Binder replacements against a Paracoccaceae phasin family protein

Target sequence: MSSDSTHPDLIAESARSSDRIIDRLSAQQQETLDRMDIAGQALLDGLTVGQREIADFVAERIRRDIETQKALMACRTLDDLRGLQADFMRNAFDQYFSEMARLLDIGRDVLARSAKPPVP

Starting binder, 64 residues: SDDDDDFREAARLMRELIRVDPSLPLLIPAAFSPAASGEERRRLIRAIPRAFRRMGEISRRISR

Here is the predicted structure of the unmutated complex.
Amino acid sequence: MSSDSTHPDLIAESARSSDRIIDRLSAQQQETLDRMDIAGQALLDGLTVGQREIADFVAERIRRDIETQKALMACRTLDDLRGLQADFMRNAFDQYFSEMARLLDIGRDVLARSAKPPVP
Amino acid sequence: SDDDDDFREAARLMRELIRVDPSLPLLIPAAFSPAASGEERRRLIRAIPRAFRRMGEISRRISR
Repeated sequence: MSSDSTHPDLIAESARSSDRIIDRLSAQQQETLDRMDIAGQALLDGLTVGQREIADFVAERIRRDIETQKALMACRTLDDLRGLQADFMRNAFDQYFSEMARLLDIGRDVLARSAKPPVP
Repeated sequence: SDDDDDFREAARLMRELIRVDPSLPLLIPAAFSPAASGEERRRLIRAIPRAFRRMGEISRRISR
């Protein structure tokens, strides 16, 4: 009563094919997880830098507002006020546009770092 | 009216201009916050030009 060796050979070949498929899927899954981890790290770094940038920006605007209030007390003529207004607006626009550029750069760094594939 | 009235009005407007400024430092970071939803982000981004227009309006009144 000999076993048909064809049947065990088909099972063994099917198992080897399944192992190769599982290995490929596991490698693809690990690559996806690595990309997600890189994106997560980039996001956390961007949040940390962005929060510090925001705090520095707010503090600087408050300092400038206080300085401008003090200067307002010293104004005596309409030309004094117009000069103060011009200086205040110039500084404010320069700082607001610079801040928007810095925040956009932080956002671009996050996107660029999160899109990088892991390279073994 | 006379120069004293113009000076007092310009000084009042300058104080208002300074008061508006702190709202802008909060709008810009909020618009770029990763926690903001897409709808919230669009609303905040539209609010930034409105705040600049308000500052410009006040500034032009001082210059008159």

The site was a largely helical stretch of the phasin, roughly I54 to Y96, with a loop at C75 to T77. The binder's first helix ran along it, and its second helix met the target between R82 and Y96. Nothing was measured in the lab: structures and outcomes alike were computed predictions.

Round 1. With A11→H/S63→A, the starting design was outperformed as a predicted binder. In the first helix, A11 had only grazed target L72 and L81, whereas histidine packed against both and hydrogen-bonded to the L72 backbone. Position 63 remained marginal. The longer, polar side chain plausibly helped, although the pose also shifted and neither replacement was tested alone. The pair became the baseline.

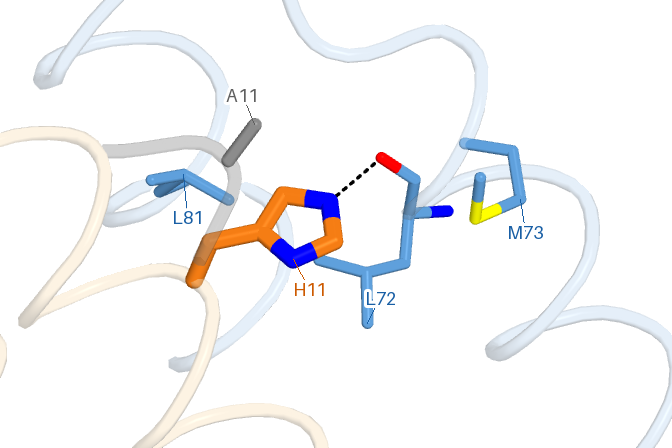
A11→H beside target L72, M73 and L81, with the old side chain gray, the new one orange and target residues blue. The close-ups each come from a single predicted structure, whose polar contacts are dashed; the discussion ignores those that don't recur across predictions.

Round 2. In the A31→L/F32→I variant, predicted recognition of the target was poorer. Position 31 made no steady contact either way. I32 kept the phenylalanine's contact with target I54 and added Q51, while binder M55 lost target F88. These changes offered no clear explanation, and the baseline stayed.

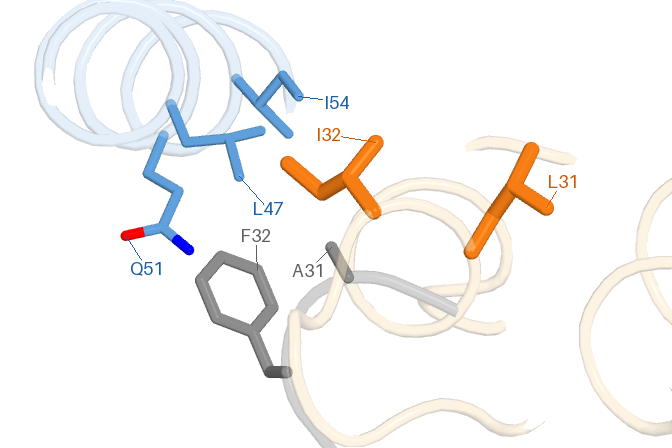
A31→L/F32→I near target L47, Q51 and I54, with the old binder laid onto the new pose.

Round 3. After L17→F, predicted recognition deteriorated sharply, and the binder could no longer be placed with confidence. Leucine had rested against target F88 and M89 from the middle of the first helix. A rigid aromatic ring was probably too bulky for that space, so leucine stayed.

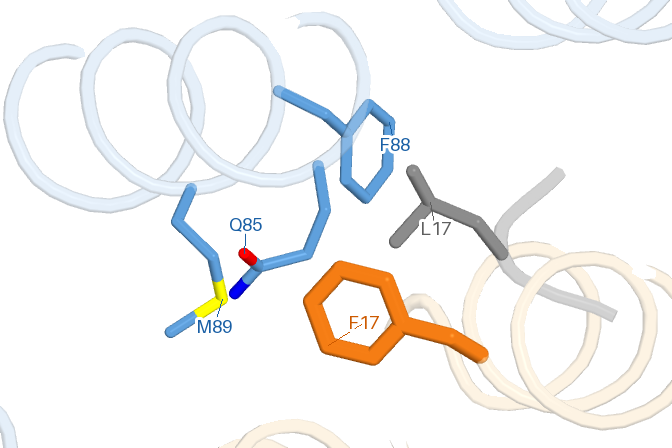
L17→F beside target Q85, F88 and M89.

Round 4. Grafting R46→E onto the baseline greatly loosened its predicted grip and left the pose uncertain. R46, in the second helix, had no steady target contact, so lost contacts could not explain this. The charge reversal may have disturbed the binder's fold or longer-range electrostatics. Arginine was retained.

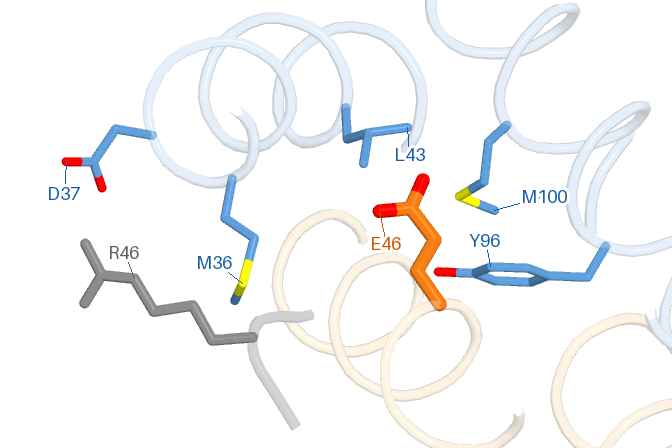
R46→E with target M36, D37, L43, Y96 and M100, the variant laid onto the earlier design's pose.

Round 5. Against H11→V/S23→L, the baseline remained the better predicted binder. Valine kept target L81 but gave up both the packing and the backbone hydrogen bond at L72, while position 23 stayed off the interface. Together with round 1, this suggested that position 11 benefited from reach and a hydrogen-bonding group.

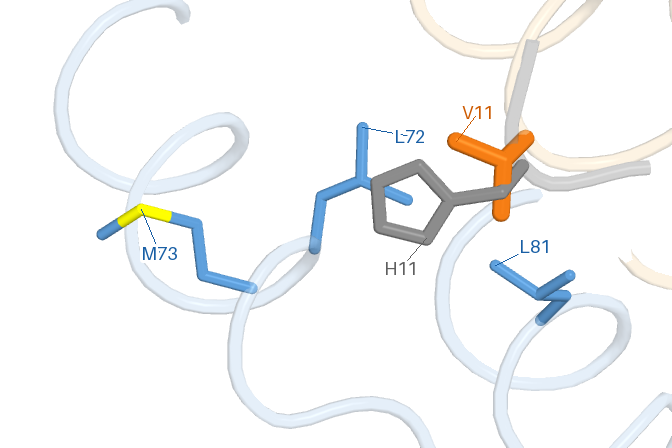
H11→V beside target L72, M73 and L81.

Round 6. In the P22→T variant, predicted recognition was better. Proline had made no steady contact, but threonine hydrogen-bonded to target D65 through both backbone and side chain. It supplied an amide hydrogen and a hydroxyl that proline lacks, which probably outweighed the contacts lost as the pose shifted, including binder F32 against target I54. T22 entered the baseline.

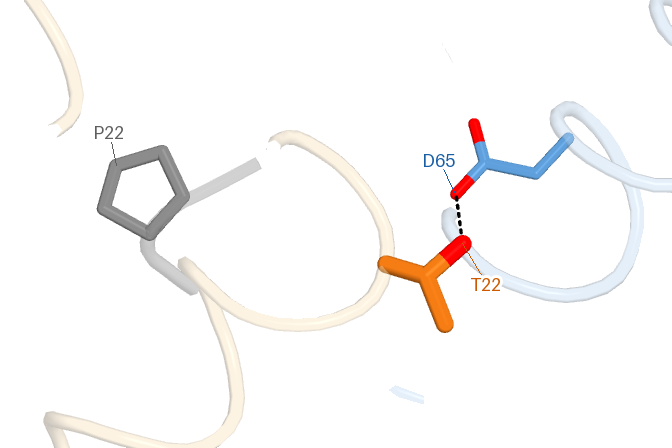
P22→T beside target D65, with the old binder laid onto the new pose.

Round 7. With F32→N/I45→L, predicted recognition continued essentially unaltered. Neither original residue had a steady contact in the current pose. N32 touched target L47 and hydrogen-bonded to T48, and L45 brushed target L44. These peripheral additions brought no evident gain and were not carried forward.

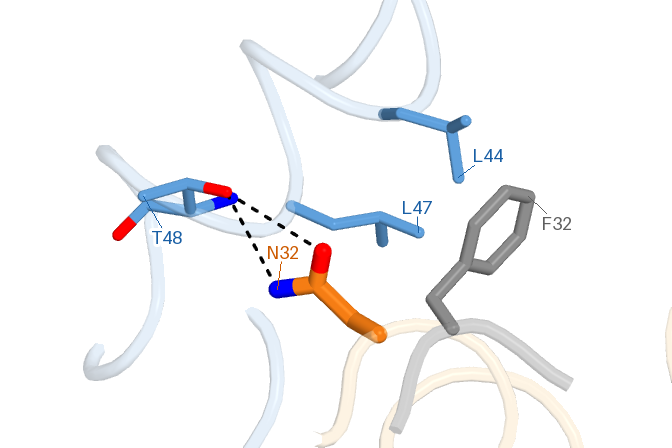
F32→N near target L44, L47 and T48.

Round 8. Grafting D6→E/I45→L onto the baseline left its predicted grip about the same. Near the binder's N-terminus, the longer glutamate packed against target L78, which aspartate had only skimmed. L45 made no steady contact. Both conservative replacements seemed tolerated, but neither was kept.

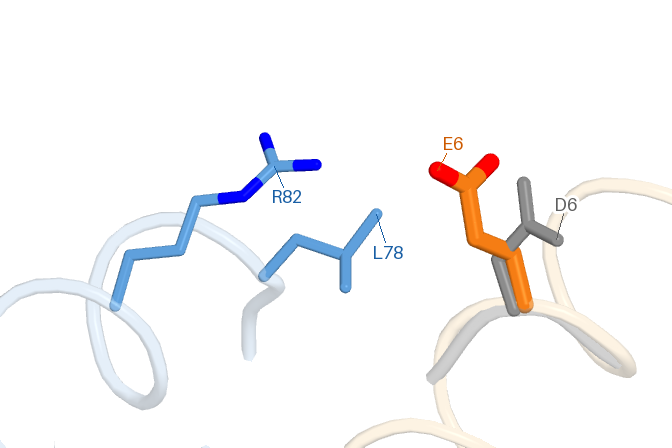
D6→E near target L78 and R82.

Round 9. Set beside F7→L/D21→N, the baseline was predicted to bind better. L7 lost target C75 but kept R76, T77 and L81. D21 had formed a salt bridge with target R61, despite lying near the like-charged D65. Neutral asparagine removed that repulsion and still hydrogen-bonded to target R61 and Y96, but gave up the salt bridge, a plausible though unisolated cause. Both replacements were dropped.

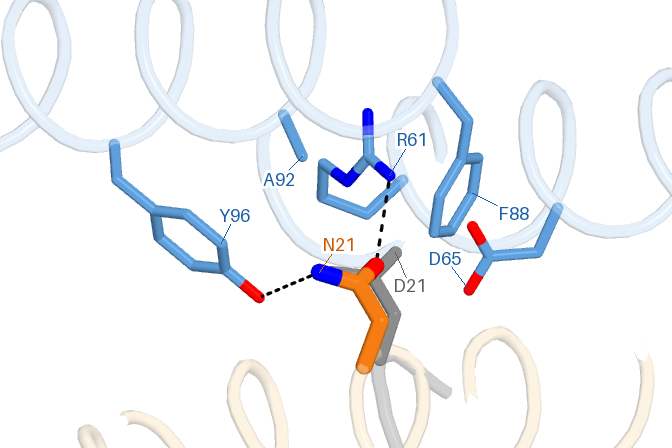
D21→N among target R61, D65, F88, A92 and Y96.

Round 10. In the F52→R variant, predicted recognition was poorer. From the second helix, phenylalanine had packed against target F93 and Y96, whereas arginine made no steady contact. This aromatic patch apparently suited a nonpolar ring better than a flexible, charged chain. F52 stayed.

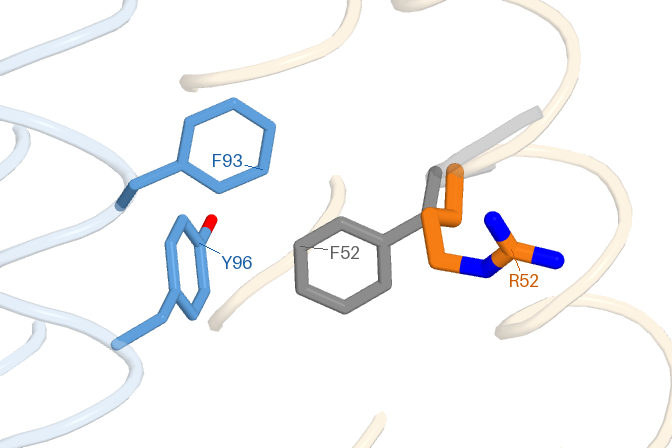
F52→R beside target F93 and Y96.

Round 11. After F7→N/R64→K, recognition was predicted to hold about steady. Asparagine traded the ring's packing on target C75, R76, T77 and L81 for a hydrogen bond to the R76 backbone. At the C-terminus, K64 formed a backbone hydrogen bond with target R82, which R64 had scarcely reached. Either the gains offset the loss or the ring mattered little. The baseline was unchanged.

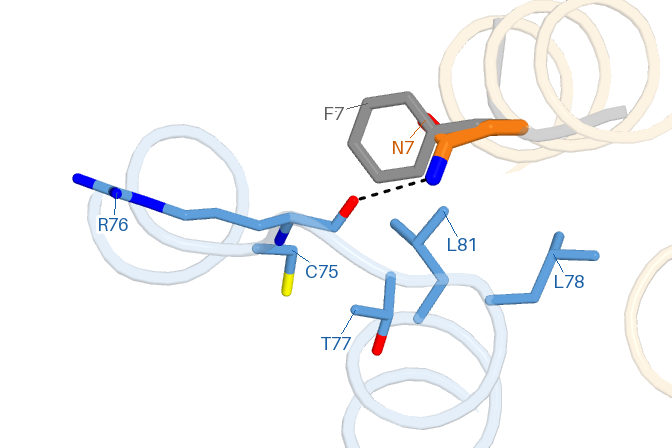
F7→N near target C75, R76, T77, L78 and L81.

Round 12. Adding F7→W/S59→V left the predicted grip roughly unchanged. Tryptophan kept the phenylalanine's contacts and also reached target L78. In the second helix, valine preserved packing on target Q85 and M89 but lacked serine's hydrogen bond to Q85. The extra nonpolar surface gave no net benefit, and the pair was set aside.

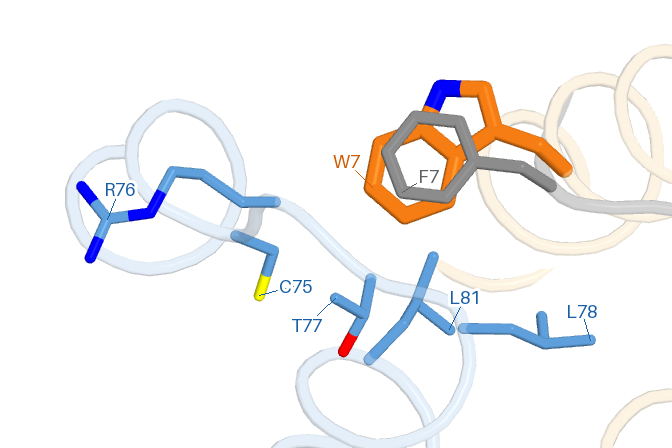
F7→W near target C75, R76, T77, L78 and L81.

Round 13. With I28→V/F32→N, the baseline was outperformed as a predicted binder. Valine packed on target I54 as isoleucine had, and position 32 had no steady contact before or after, so the contacts did not explain the gain. N32 had brought no improvement alongside L45 in round 7, which hinted at a role for the smaller V28, alone or in combination. Both entered the baseline.

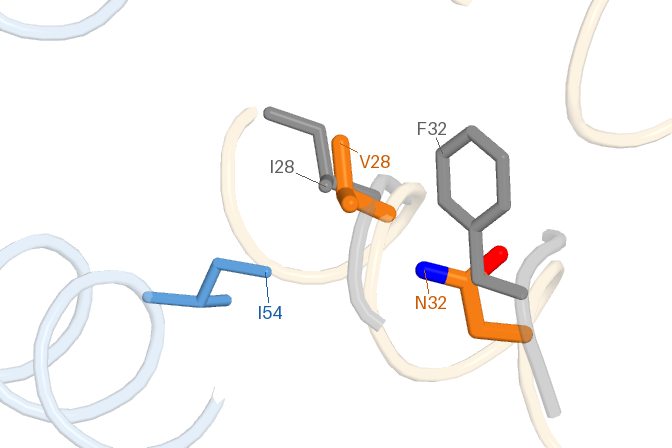
I28→V/F32→N near target I54.

Round 14. In the P25→A/L26→R variant, predicted recognition was poorer. Proline had packed against target F57, V58 and R61. Alanine kept only R61, though it gained a backbone hydrogen bond to target Y96. Arginine lost the leucine's contact with target V58 and merely brushed the target's I62. Reduced cover of this hydrophobic patch was a likely cause, and neither replacement was kept.

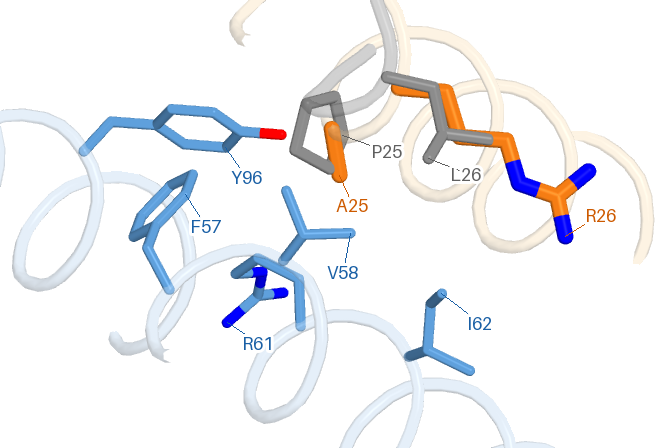
P25→A/L26→R near target F57, V58, R61, I62 and Y96.

Round 15. Under D6→E/P29→G, predicted recognition deteriorated. E6 packed on target L78 and gained a salt bridge with R82, while glycine lost the proline's contact with target I54. Since E6 had been tolerated in round 8, suspicion fell on G29, which removed both packing and backbone rigidity. The baseline stayed.

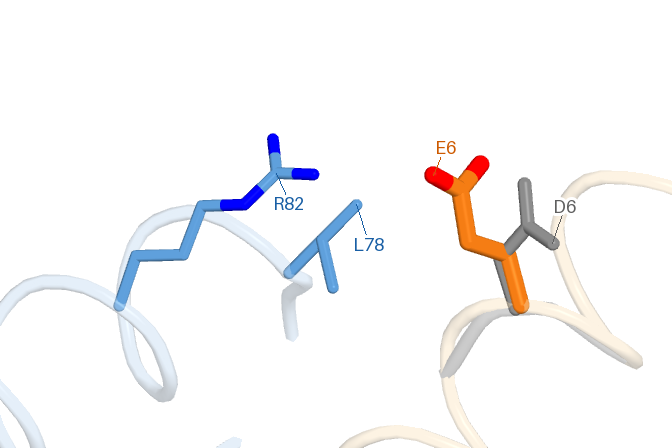
D6→E near target L78 and R82.

Round 16. Grafting P25→A/R53→P onto the baseline severely loosened its predicted grip. A25 again lost target F57 and V58, and binder P29 moved from target I54 to V58. Position 53 had no steady contact, but proline could have disrupted the second helix beside F52. That might explain the larger drop than in round 14. The pair was discarded.

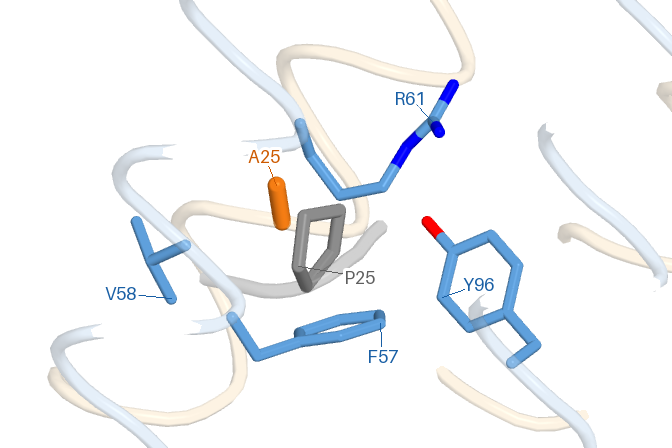
P25→A near target F57, V58, R61 and Y96.

Round 17. Compared with V20→T, the baseline was the better predicted binder and was retained. Neither residue made a steady target contact, so the interface gave no explanation. A polar hydroxyl in place of a methyl group may have weakened packing within the binder.

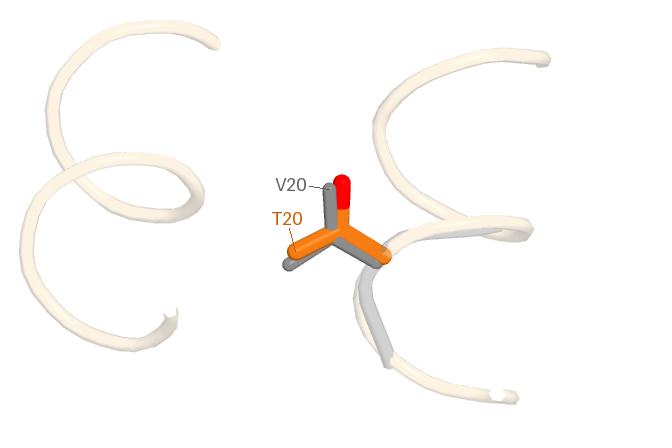
V20→T, with no target residue close enough to be drawn.

Round 18. In the M14→L/D21→E variant, predicted recognition was poorer. Leucine kept target L72, L84 and Q85 but exchanged F88 for L81. Glutamate preserved the salt bridge to target R61 and the hydrogen bond to Y96, and still lay near D65. Meanwhile, binder T22 lost its backbone hydrogen bond to D65, and binder S59 lost target M89. Either altered shape could have upset the fit, and neither was adopted.

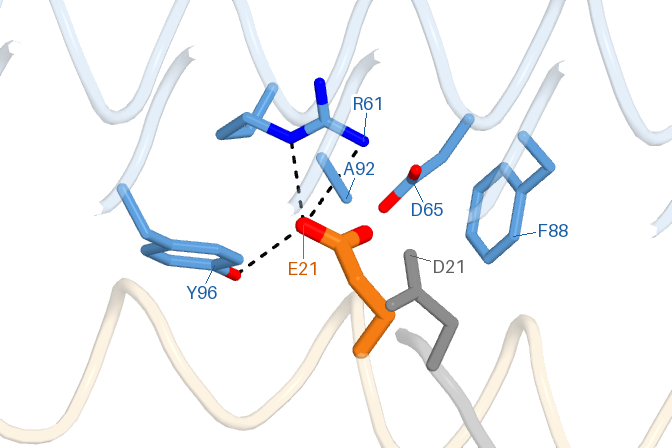
D21→E among target R61, D65, F88, A92 and Y96.

The best design was the round 13 baseline, carrying A11→H/P22→T/I28→V/F32→N/S63→A. It was predicted to bind far better than the start, with a confidently modelled interface.

Final binder: SDDDDDFREAHRLMRELIRVDTSLPLLVPAANSPAASGEERRRLIRAIPRAFRRMGEISRRIAR

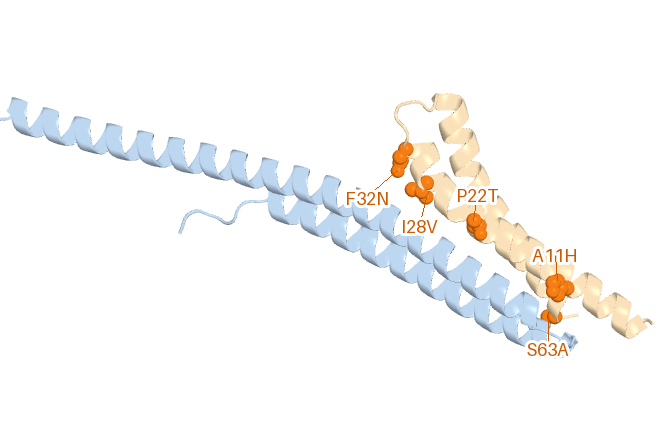
The whole final complex, with the target pale blue, the binder pale orange and side chains that differ from the start as orange spheres.

For this target, the predictions favored a fitted hydrophobic face with a few well-placed polar groups. Binder M14, L17 and I18 gathered around target F88, the aromatic F52 met target F93 and Y96, and the compact, nonpolar P25, L26, V28 and P29 covered the patch formed by target I54, F57 and V58. The favored polar residues were histidine at 11 for the target's L72 backbone, aspartate at 21 for target R61 and Y96, and threonine at 22 for target D65.

Binder positions 6, 7, 45, 59 and 64 appeared more permissive, though they were only varied in pairs. The predictions argued against an aromatic ring at 17, arginine at 52, glutamate at 46 and threonine at 20, the last two despite their lack of steady target contacts. Less directly, they disfavored valine at 11, replacing D21, shrinking the prolines at 25 and 29, and placing proline within the second helix.